# Mutational analysis of a minibinder against a YceI family protein

The target was a YceI family protein from Ramlibacter.

Target sequence: MNQVQQGTRRAASAVAAILAALSVASCGGGDPYTGLWQGTVDGNRAASAIVLGDGTYYLKYAPSASSPGGLVRGTGEFRGATFTSTDGIDFRFAYPPQAPATARITGKLGGHQTVSGKINAAPFSLTYVKPFDPDARLADLAGSYPGEVTFSLGLRQTTFDVTADGKLSTVLNGCTITGQVVPRNDDAFDLTIQFAGSPCVFPGAVFRGAALYSHDLQQLDAAVVNASFGQAITFTASRKQP

Starting minibinder sequence: MDLLELMLAFFISMMPPDEVIPPPKEWLLRQFGPDGERRFAEFMRKNIGDYPEKLAALERYLRA

Modelled complex:
Amino acid sequence: MNQVQQGTRRAASAVAAILAALSVASCGGGDPYTGLWQGTVDGNRAASAIVLGDGTYYLKYAPSASSPGGLVRGTGEFRGATFTSTDGIDFRFAYPPQAPATARITGKLGGHQTVSGKINAAPFSLTYVKPFDPDARLADLAGSYPGEVTFSLGLRQTTFDVTADGKLSTVLNGCTITGQVVPRNDDAFDLTIQFAGSPCVFPGAVFRGAALYSHDLQQLDAAVVNASFGQAITFTASRKQP
Amino acid sequence: MDLLELMLAFFISMMPPDEVIPPPKEWLLRQFGPDGERRFAEFMRKNIGDYPEKLAALERYLRA
Repeated sequence: MNQVQQGTRRAASAVAAILAALSVASCGGGDPYTGLWQGTVDGNRAASAIVLGDGTYYLKYAPSASSPGGLVRGTGEFRGATFTSTDGIDFRFAYPPQAPATARITGKLGGHQTVSGKINAAPFSLTYVKPFDPDARLADLAGSYPGEVTFSLGLRQTTFDVTADGKLSTVLNGCTITGQVVPRNDDAFDLTIQFAGSPCVFPGAVFRGAALYSHDLQQLDAAVVNASFGQAITFTASRKQP
Repeated sequence: MDLLELMLAFFISMMPPDEVIPPPKEWLLRQFGPDGERRFAEFMRKNIGDYPEKLAALERYLRA
């Protein structure tokens, strides 16, 4: 169903809601397009993406009336105005399970820092919103973060607790999830999470991905995957005031 | 265990602890053949361990 997560806040929290540009001159590394992107897939499915300094990307897209949402993870690069990714894996948020599919992305950068093209056969259009926050330090992330987790059994509300040294924890459907946030050199964060024992029947499932912190919103957004289980998990959560 | 089975094991782990959410019968037939519902129940029992709350949920499901 289209419980499109009323994702204006999530789209806005992962991505400022503007198709007009933030300056790409503030992107880190040698890649001016590192950061947050927002737009659509298939013309009307809201989508947001983060592109890391090493070319790794995580692209979340909303469900439609007839199709589940999902997360595409892969690596890509610009060569001139052309973005290409040939190793994408599309993890669908679906039950019963749907095996991940390969995803090829080809896009062209045009005006207003918008990349348009196709993910497999589906047209997409994403506009660069902002770089990752260069002032976000690990200790600044500490706090309690009520928010939303999306995975194949749906959307769930939970609270993530984050320590000043980046330890993350929550409980989801009775399962304890612990993790670690680690700063990257591109102002995003690496994230690992794992499912602790009882009642999580197969403890030690490790998901890896990335997170970003929006200092002005005091918000964490994250995407992690485990290819062996064919699964992805995303969350968005805003820090609670003390 | 193949990818589908790993995905199902993950879903079984992530179901609410007092609930069983089975796949549709048509999906089970396509995936496991004519014995699909029985195979799912066997797979679930194998993957829920001895956790009392989940075991009770499985027993309720099997009686339904």

All structures and binding effects described here were predicted by computation, and none was measured experimentally.

## The binder's proline-rich loop and first helix

The first trial, P24E + N47V, scored far below the starting design, which remained the incumbent. The binder's loop residue Pro24 had rested against target Pro96, while Asn47 in helix 3 only grazed target Val201. The mutant could not be placed reliably on the target. Trading a rigid, nonpolar ring for a charged glutamate may have disturbed the loop, but the two mutations were not tested separately.

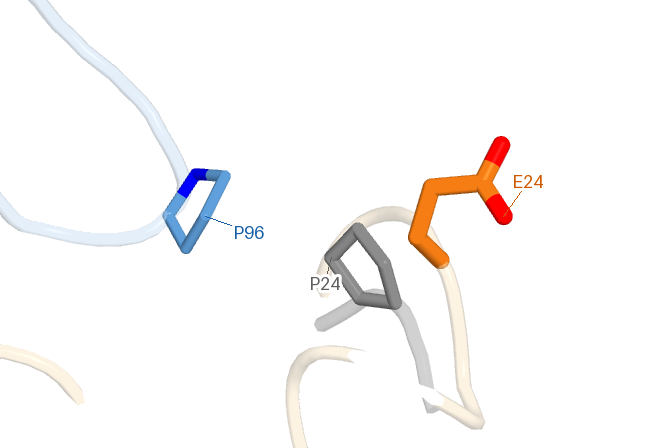
P24E laid onto the earlier design's pose near target Pro96, with the old side chain in gray, the new one in orange and target residues in blue. These views use one predicted model apiece and draw its polar contacts as dashes; the text goes by what most predictions agree on, which may be fewer bonds.

With L6K, predicted affinity increased, and the mutant became the incumbent. Leu6, in helix 1, had made only marginal contact with target Ser228 and Phe229. Lysine lay against Phe229, perhaps because its long aliphatic stem could cover the ring while leaving the charge in solvent. Elsewhere, binder Met7 reached target Pro100, and binder Phe11 lost contact with target Gln231.

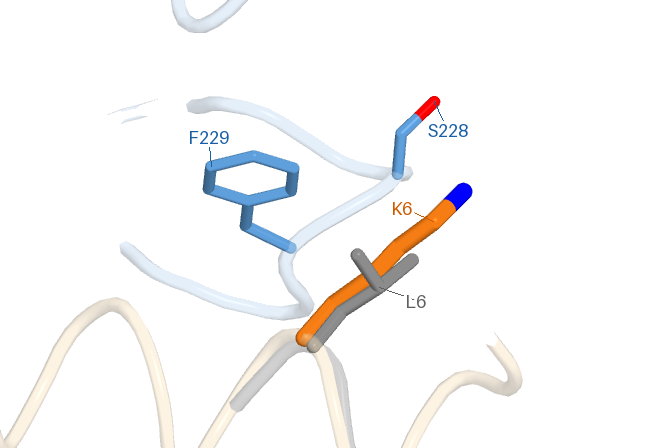
L6K beside target Ser228 and Phe229.

P22F was far inferior to the incumbent by the score. The backbone of Pro22 had formed a hydrogen bond with target Tyr95, whereas phenylalanine scarcely met that residue. Binder Pro23 also lost Tyr95, and new contacts to it from binder Leu8 and Met15 did not make up the difference. Proline probably held the loop in a shape suited to the tyrosine.

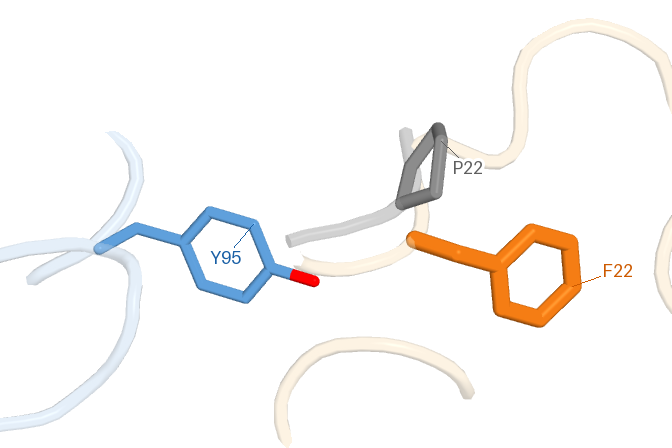
P22F beside target Tyr95.

At the next position, P23K sharply decreased predicted affinity. Pro23 had lain against target Tyr95, and with lysine no dependable binding arrangement emerged. Proline rings pair well with aromatic faces and also restrict the backbone, so a flexible, charged replacement plausibly removed both advantages.

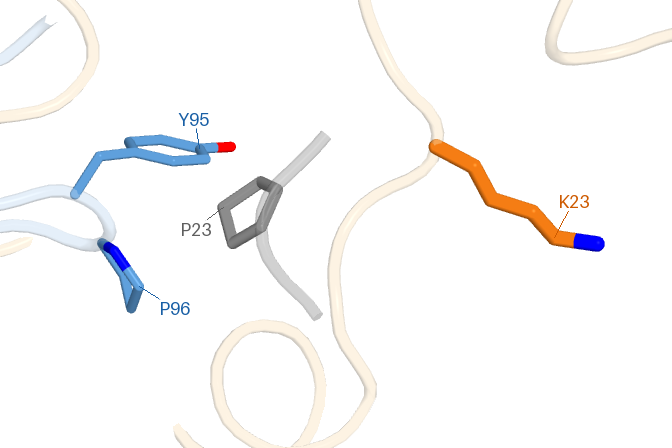
P23K laid onto the earlier design's pose near target Tyr95 and Pro96.

## Nonpolar surfaces and the surrounding loops

M1L + F10V scored far below the incumbent. The binder's terminal Met1 had no consistent contact with the target, but Phe10 in helix 1 had sat among target Phe151, Phe195, Phe202, Phe207, Gln231 and Ile233. The mutant's placement was uncertain. Valine, which is small and a poor helix former, was the likelier cause, although this trial did not isolate it.

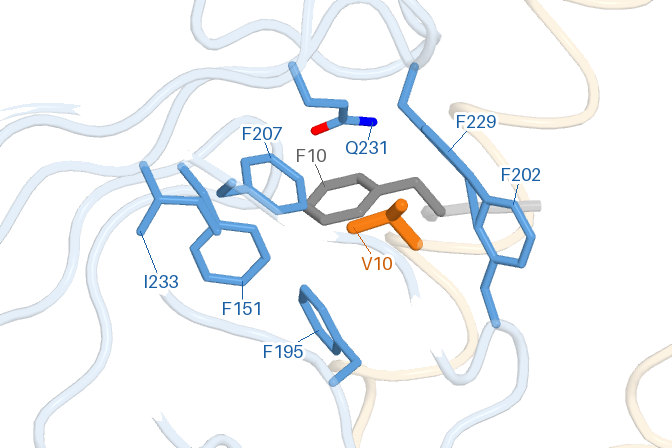
F10V among target Phe151, Phe195, Phe202, Phe207, Phe229, Gln231 and Ile233.

Predicted affinity decreased with P16K. Pro16, in the loop following helix 1, had fitted against target Asn173, which lysine only brushed. Binder Met7 also lost its contact with target Pro100. The compact proline may have served both to shape the turn and to meet the target closely.

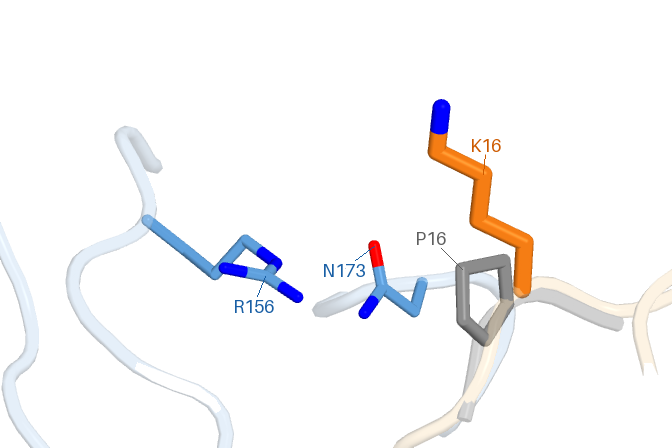
P16K near target Arg156 and Asn173.

Y51H scored about level with the incumbent and was not retained. Tyr51, in a later loop of the binder, had covered target Ser198 and Pro199, and histidine kept only Pro199. Binder Phe11 also lost target Leu153. A smaller ring appeared sufficient here, provided that it still met the proline.

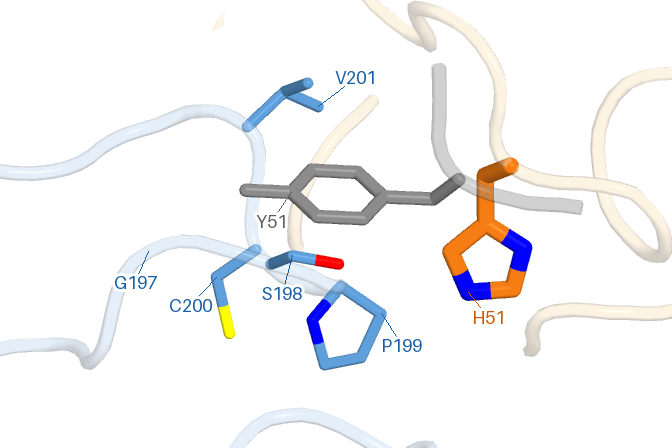
Y51H beside the target segment from Gly197 to Val201.

By the score, M7K + I48V was far inferior. Met7 in helix 1 had nestled against target Pro97, Gln98, Ala99, Pro100 and Gly230, whereas Ile48 in helix 3 was barely within reach of target Val201. The mutant had no well-defined position on the target. Placing a charge in the largely nonpolar site around Met7 offered the simpler explanation, though I48V could have contributed.

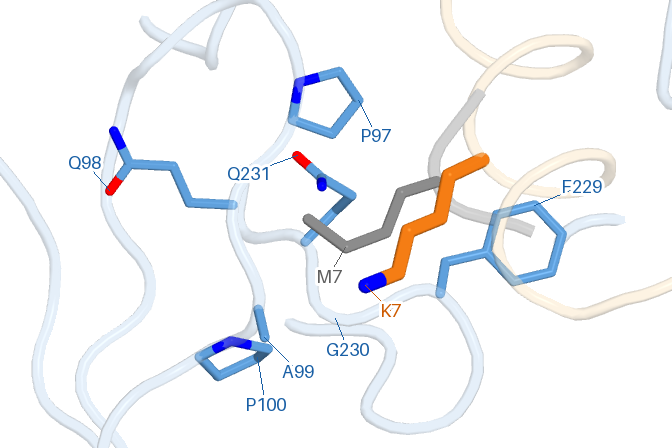
M7K near the target segments from Pro97 to Pro100 and from Phe229 to Gln231.

K54Q also scored below the incumbent, though by a smaller margin. Lys54 in helix 4 had leaned on target Pro199, and glutamine left only a glancing contact. Binder Phe11 regained target Gln231, without offsetting the loss. Lysine's longer run of methylene groups may have suited the proline ring better, although an effect of removing the charge could not be excluded.

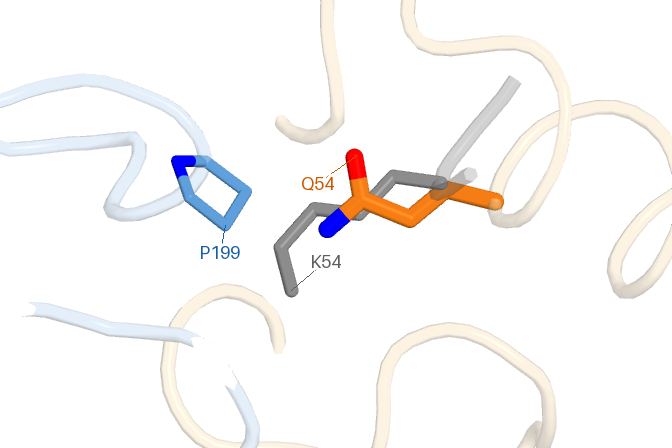
K54Q beside target Pro199.

## The length of helix 1

S13Q was superior by the score and replaced the incumbent, adding to L6K. Ser13 had contacted target Cys200 and Phe202. Glutamine gave up Cys200 but kept Phe202 and formed a hydrogen bond to the backbone of target Val201. Its extra length presumably brought a polar group within reach of the main chain of this loop.

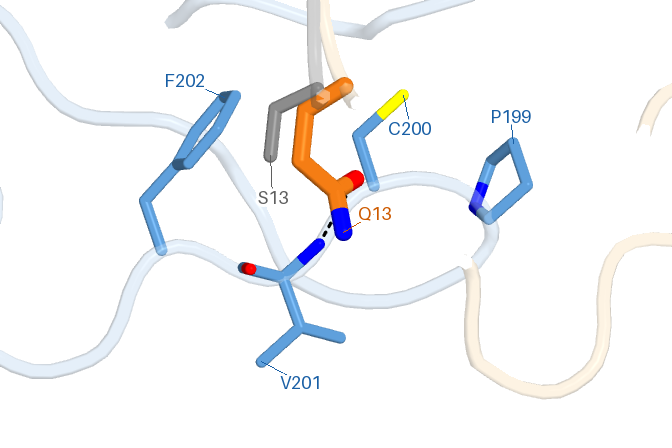
S13Q beside target Pro199, Cys200, Val201 and Phe202.

L3E + P24L brought a large decrease in predicted affinity. Leu3, near the start of helix 1, had rested on target Phe229, and Pro24 on target Pro96. No convincing complex was obtained. Glutamate is a poor partner for an aromatic face, and leucine lacks proline's backbone constraint, so either mutation might have been responsible. Both variants lacking Pro24 fared badly, but each carried a second mutation.

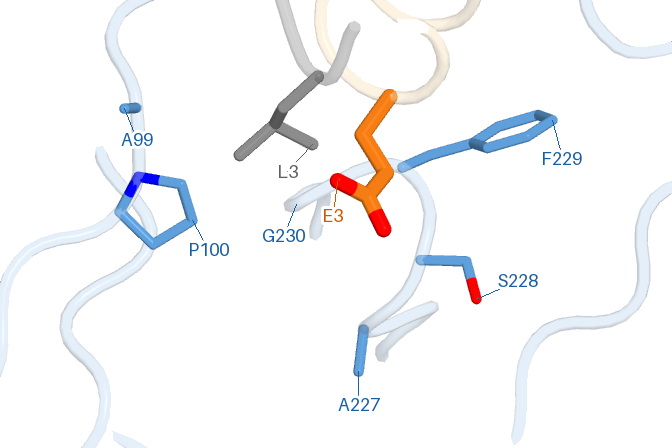
L3E near target Ala99, Pro100 and the segment from Ala227 to Gly230.

A9L + F11Q scored above the incumbent, and both mutations were carried forward. Ala9 had just reached target Phe202, while Leu9 made no persistent contact. Phe11 had touched target Tyr95, Pro97, Ser152, Leu153 and Gln231. Glutamine retained Tyr95, Pro97 and Ser152, and added hydrogen bonds to Ser152 and to the backbone of target Ala94.

Nearby, binder Leu4 gained target Gln98, Leu8 gained target Pro97 and Phe10 gained target Phe229, while the side chain of binder Ile21 moved off target Tyr95. The new hydrogen bonds suggested that an amide suited polar groups that phenylalanine could not satisfy. However, Leu9 might have helped by stabilizing the helix, and neither mutation was tested alone.

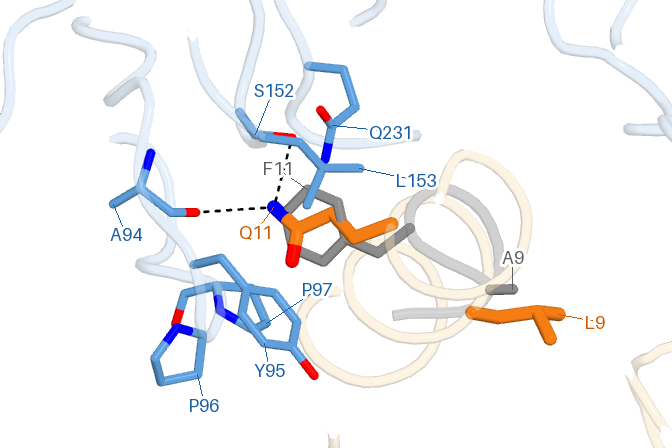
A9L + F11Q with target Ala94 to Pro97, Ser152, Leu153 and Gln231.

I12S decreased predicted affinity. Ile12 had only skimmed target Tyr95, and serine was similarly marginal at target Val201, so the direct contacts explained little. The neighbors did rearrange: binder Gln13 left target Phe202 for Asn173 and Cys175, while binder Leu9 gained Phe202. Binder Phe10 lost target Phe229, and Met14 lost target Cys175. Isoleucine may have supported the helix or its seating within the binder.

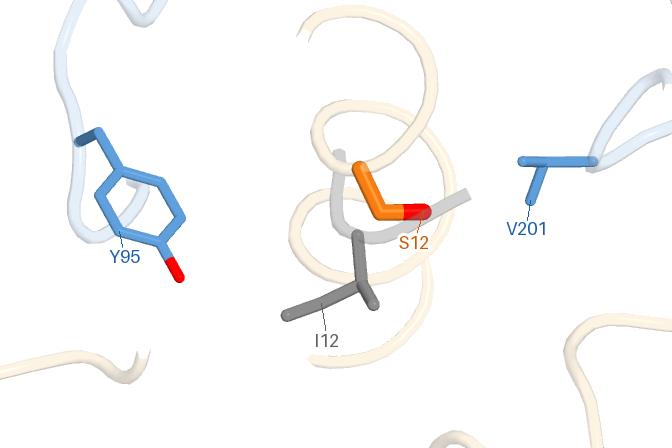
I12S with target Tyr95 and Val201.

## The aromatic cluster and the end of helix 1

F10Y + M15R was far inferior by the score. Tyr10 kept the contacts of Phe10 with target Phe195, Phe202, Phe207 and Gln231, but lost Phe229. Arg15, just beyond the helix, met target Tyr95 and Leu153 as methionine had. Binder Gln13 and Met14 lost target Phe202, which binder Leu9 gained, and binder Pro17 lost target Asn173. Burying a hydroxyl or a charge against nonpolar surfaces could have been costly, but their shares could not be separated.

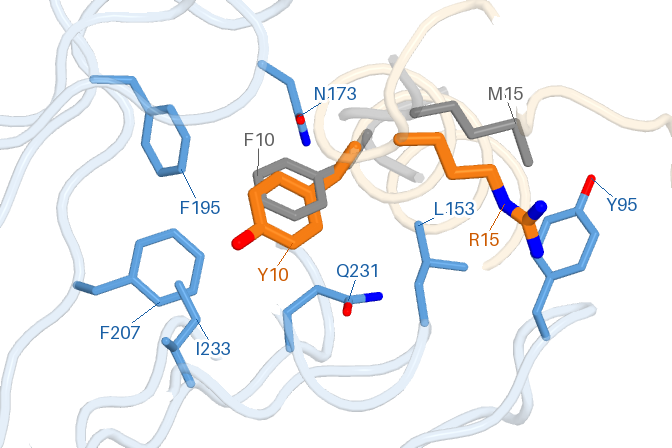
F10Y + M15R with target Tyr95, Leu153, Asn173, Phe195, Phe207, Gln231 and Ile233.

On its own, F10I scored below the incumbent. Isoleucine still met target Phe195, Phe202 and Gln231, but no longer reached Phe207 or Phe229, and binder Met14 lost target Cys175 and Phe202. Hydrophobicity alone therefore seemed insufficient. Taken with the valine and tyrosine variants, the result suggested that the cluster preferred a large, flat ring without a polar substituent.

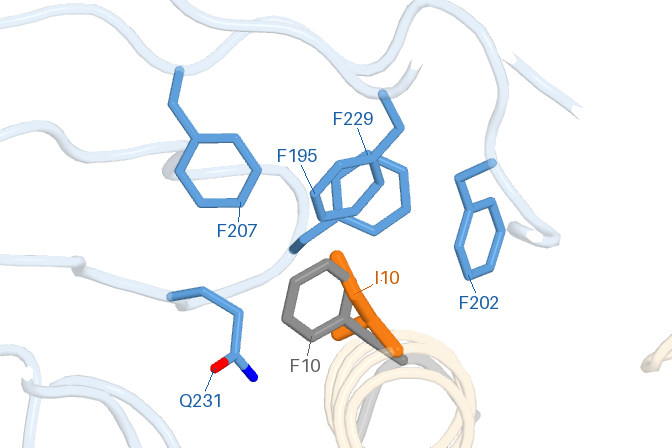
F10I among target Phe195, Phe202, Phe207, Phe229 and Gln231.

Predicted affinity decreased with M15L. Met15 had spanned target Tyr95 and Leu153, whereas leucine kept only Leu153. Binder Pro23 also lost Tyr95, although binder Ile21 regained it and Gln11 picked up Leu153. Methionine's unbranched reach probably mattered. Arginine had made the same span in a poorly scoring double mutant, so a neutral side chain may have mattered as well.

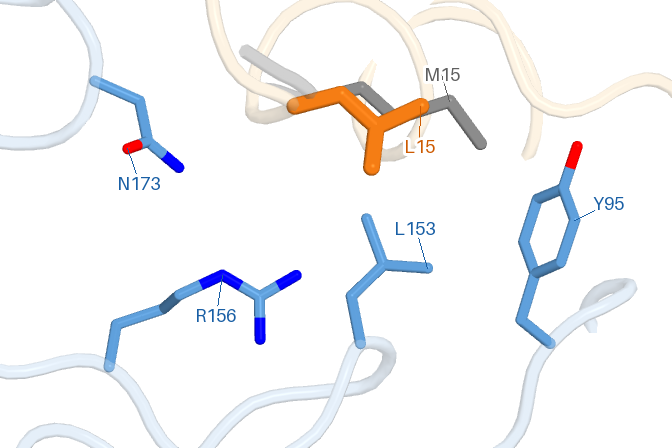
M15L near target Tyr95, Leu153, Arg156 and Asn173.

## The interface as a whole

The best design carried L6K + A9L + F11Q + S13Q. It scored far above the starting design, and its interface was predicted with confidence.

Final sequence: MDLLEKMLLFQIQMMPPDEVIPPPKEWLLRQFGPDGERRFAEFMRKNIGDYPEKLAALERYLRA

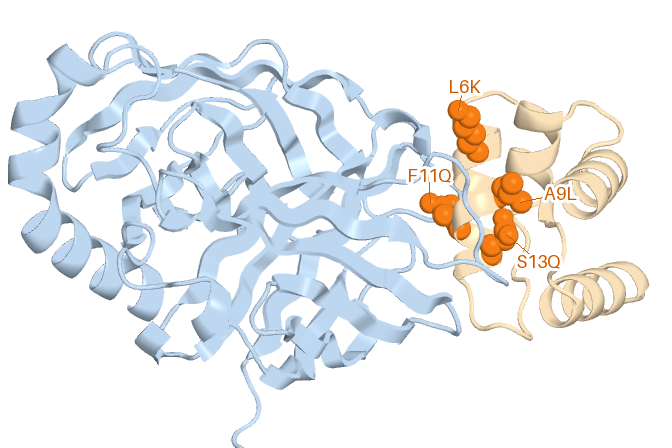
The final complex, with the target in pale blue, the binder in pale orange and the side chains that differ from the start as orange spheres.

The predictions favored a nonpolar face on helix 1 as the main anchor. Binder Phe10 occupied the aromatic cluster formed by target Phe195, Phe202, Phe207 and Phe229. Met14, which was never mutated, lay beside it against target Phe151, Leu172, Cys175, Phe195 and Phe202. Binder Leu3 covered target Phe229, Leu4, Met7 and Leu8 lined the target loop around Pro97, and Met15 bridged target Tyr95 and Leu153.

Long polar side chains were favored where they could reach a suitable partner. Binder Gln11 formed hydrogen bonds with target Ala94 and Ser152. Lys6 and Gln13 each improved the score alone, although neither the contact of Lys6 with target Phe229 nor the hydrogen bond from Gln13 to target Val201 was a steady feature of the final model.

Outside the helix, the predictions favored keeping binder Pro16 by target Asn173 and the run from Pro22 to Pro24 along target Tyr95 and Pro96. At target Pro199, they favored lysine at binder position 54 and accepted tyrosine or histidine at 51. They argued against replacing the loop prolines, reducing Phe10 or Ile12 to smaller residues, or branching Met15. With less certainty, because the evidence came from paired mutations, they also argued against charges at binder positions 3, 7 and 15 and a hydroxyl at position 10.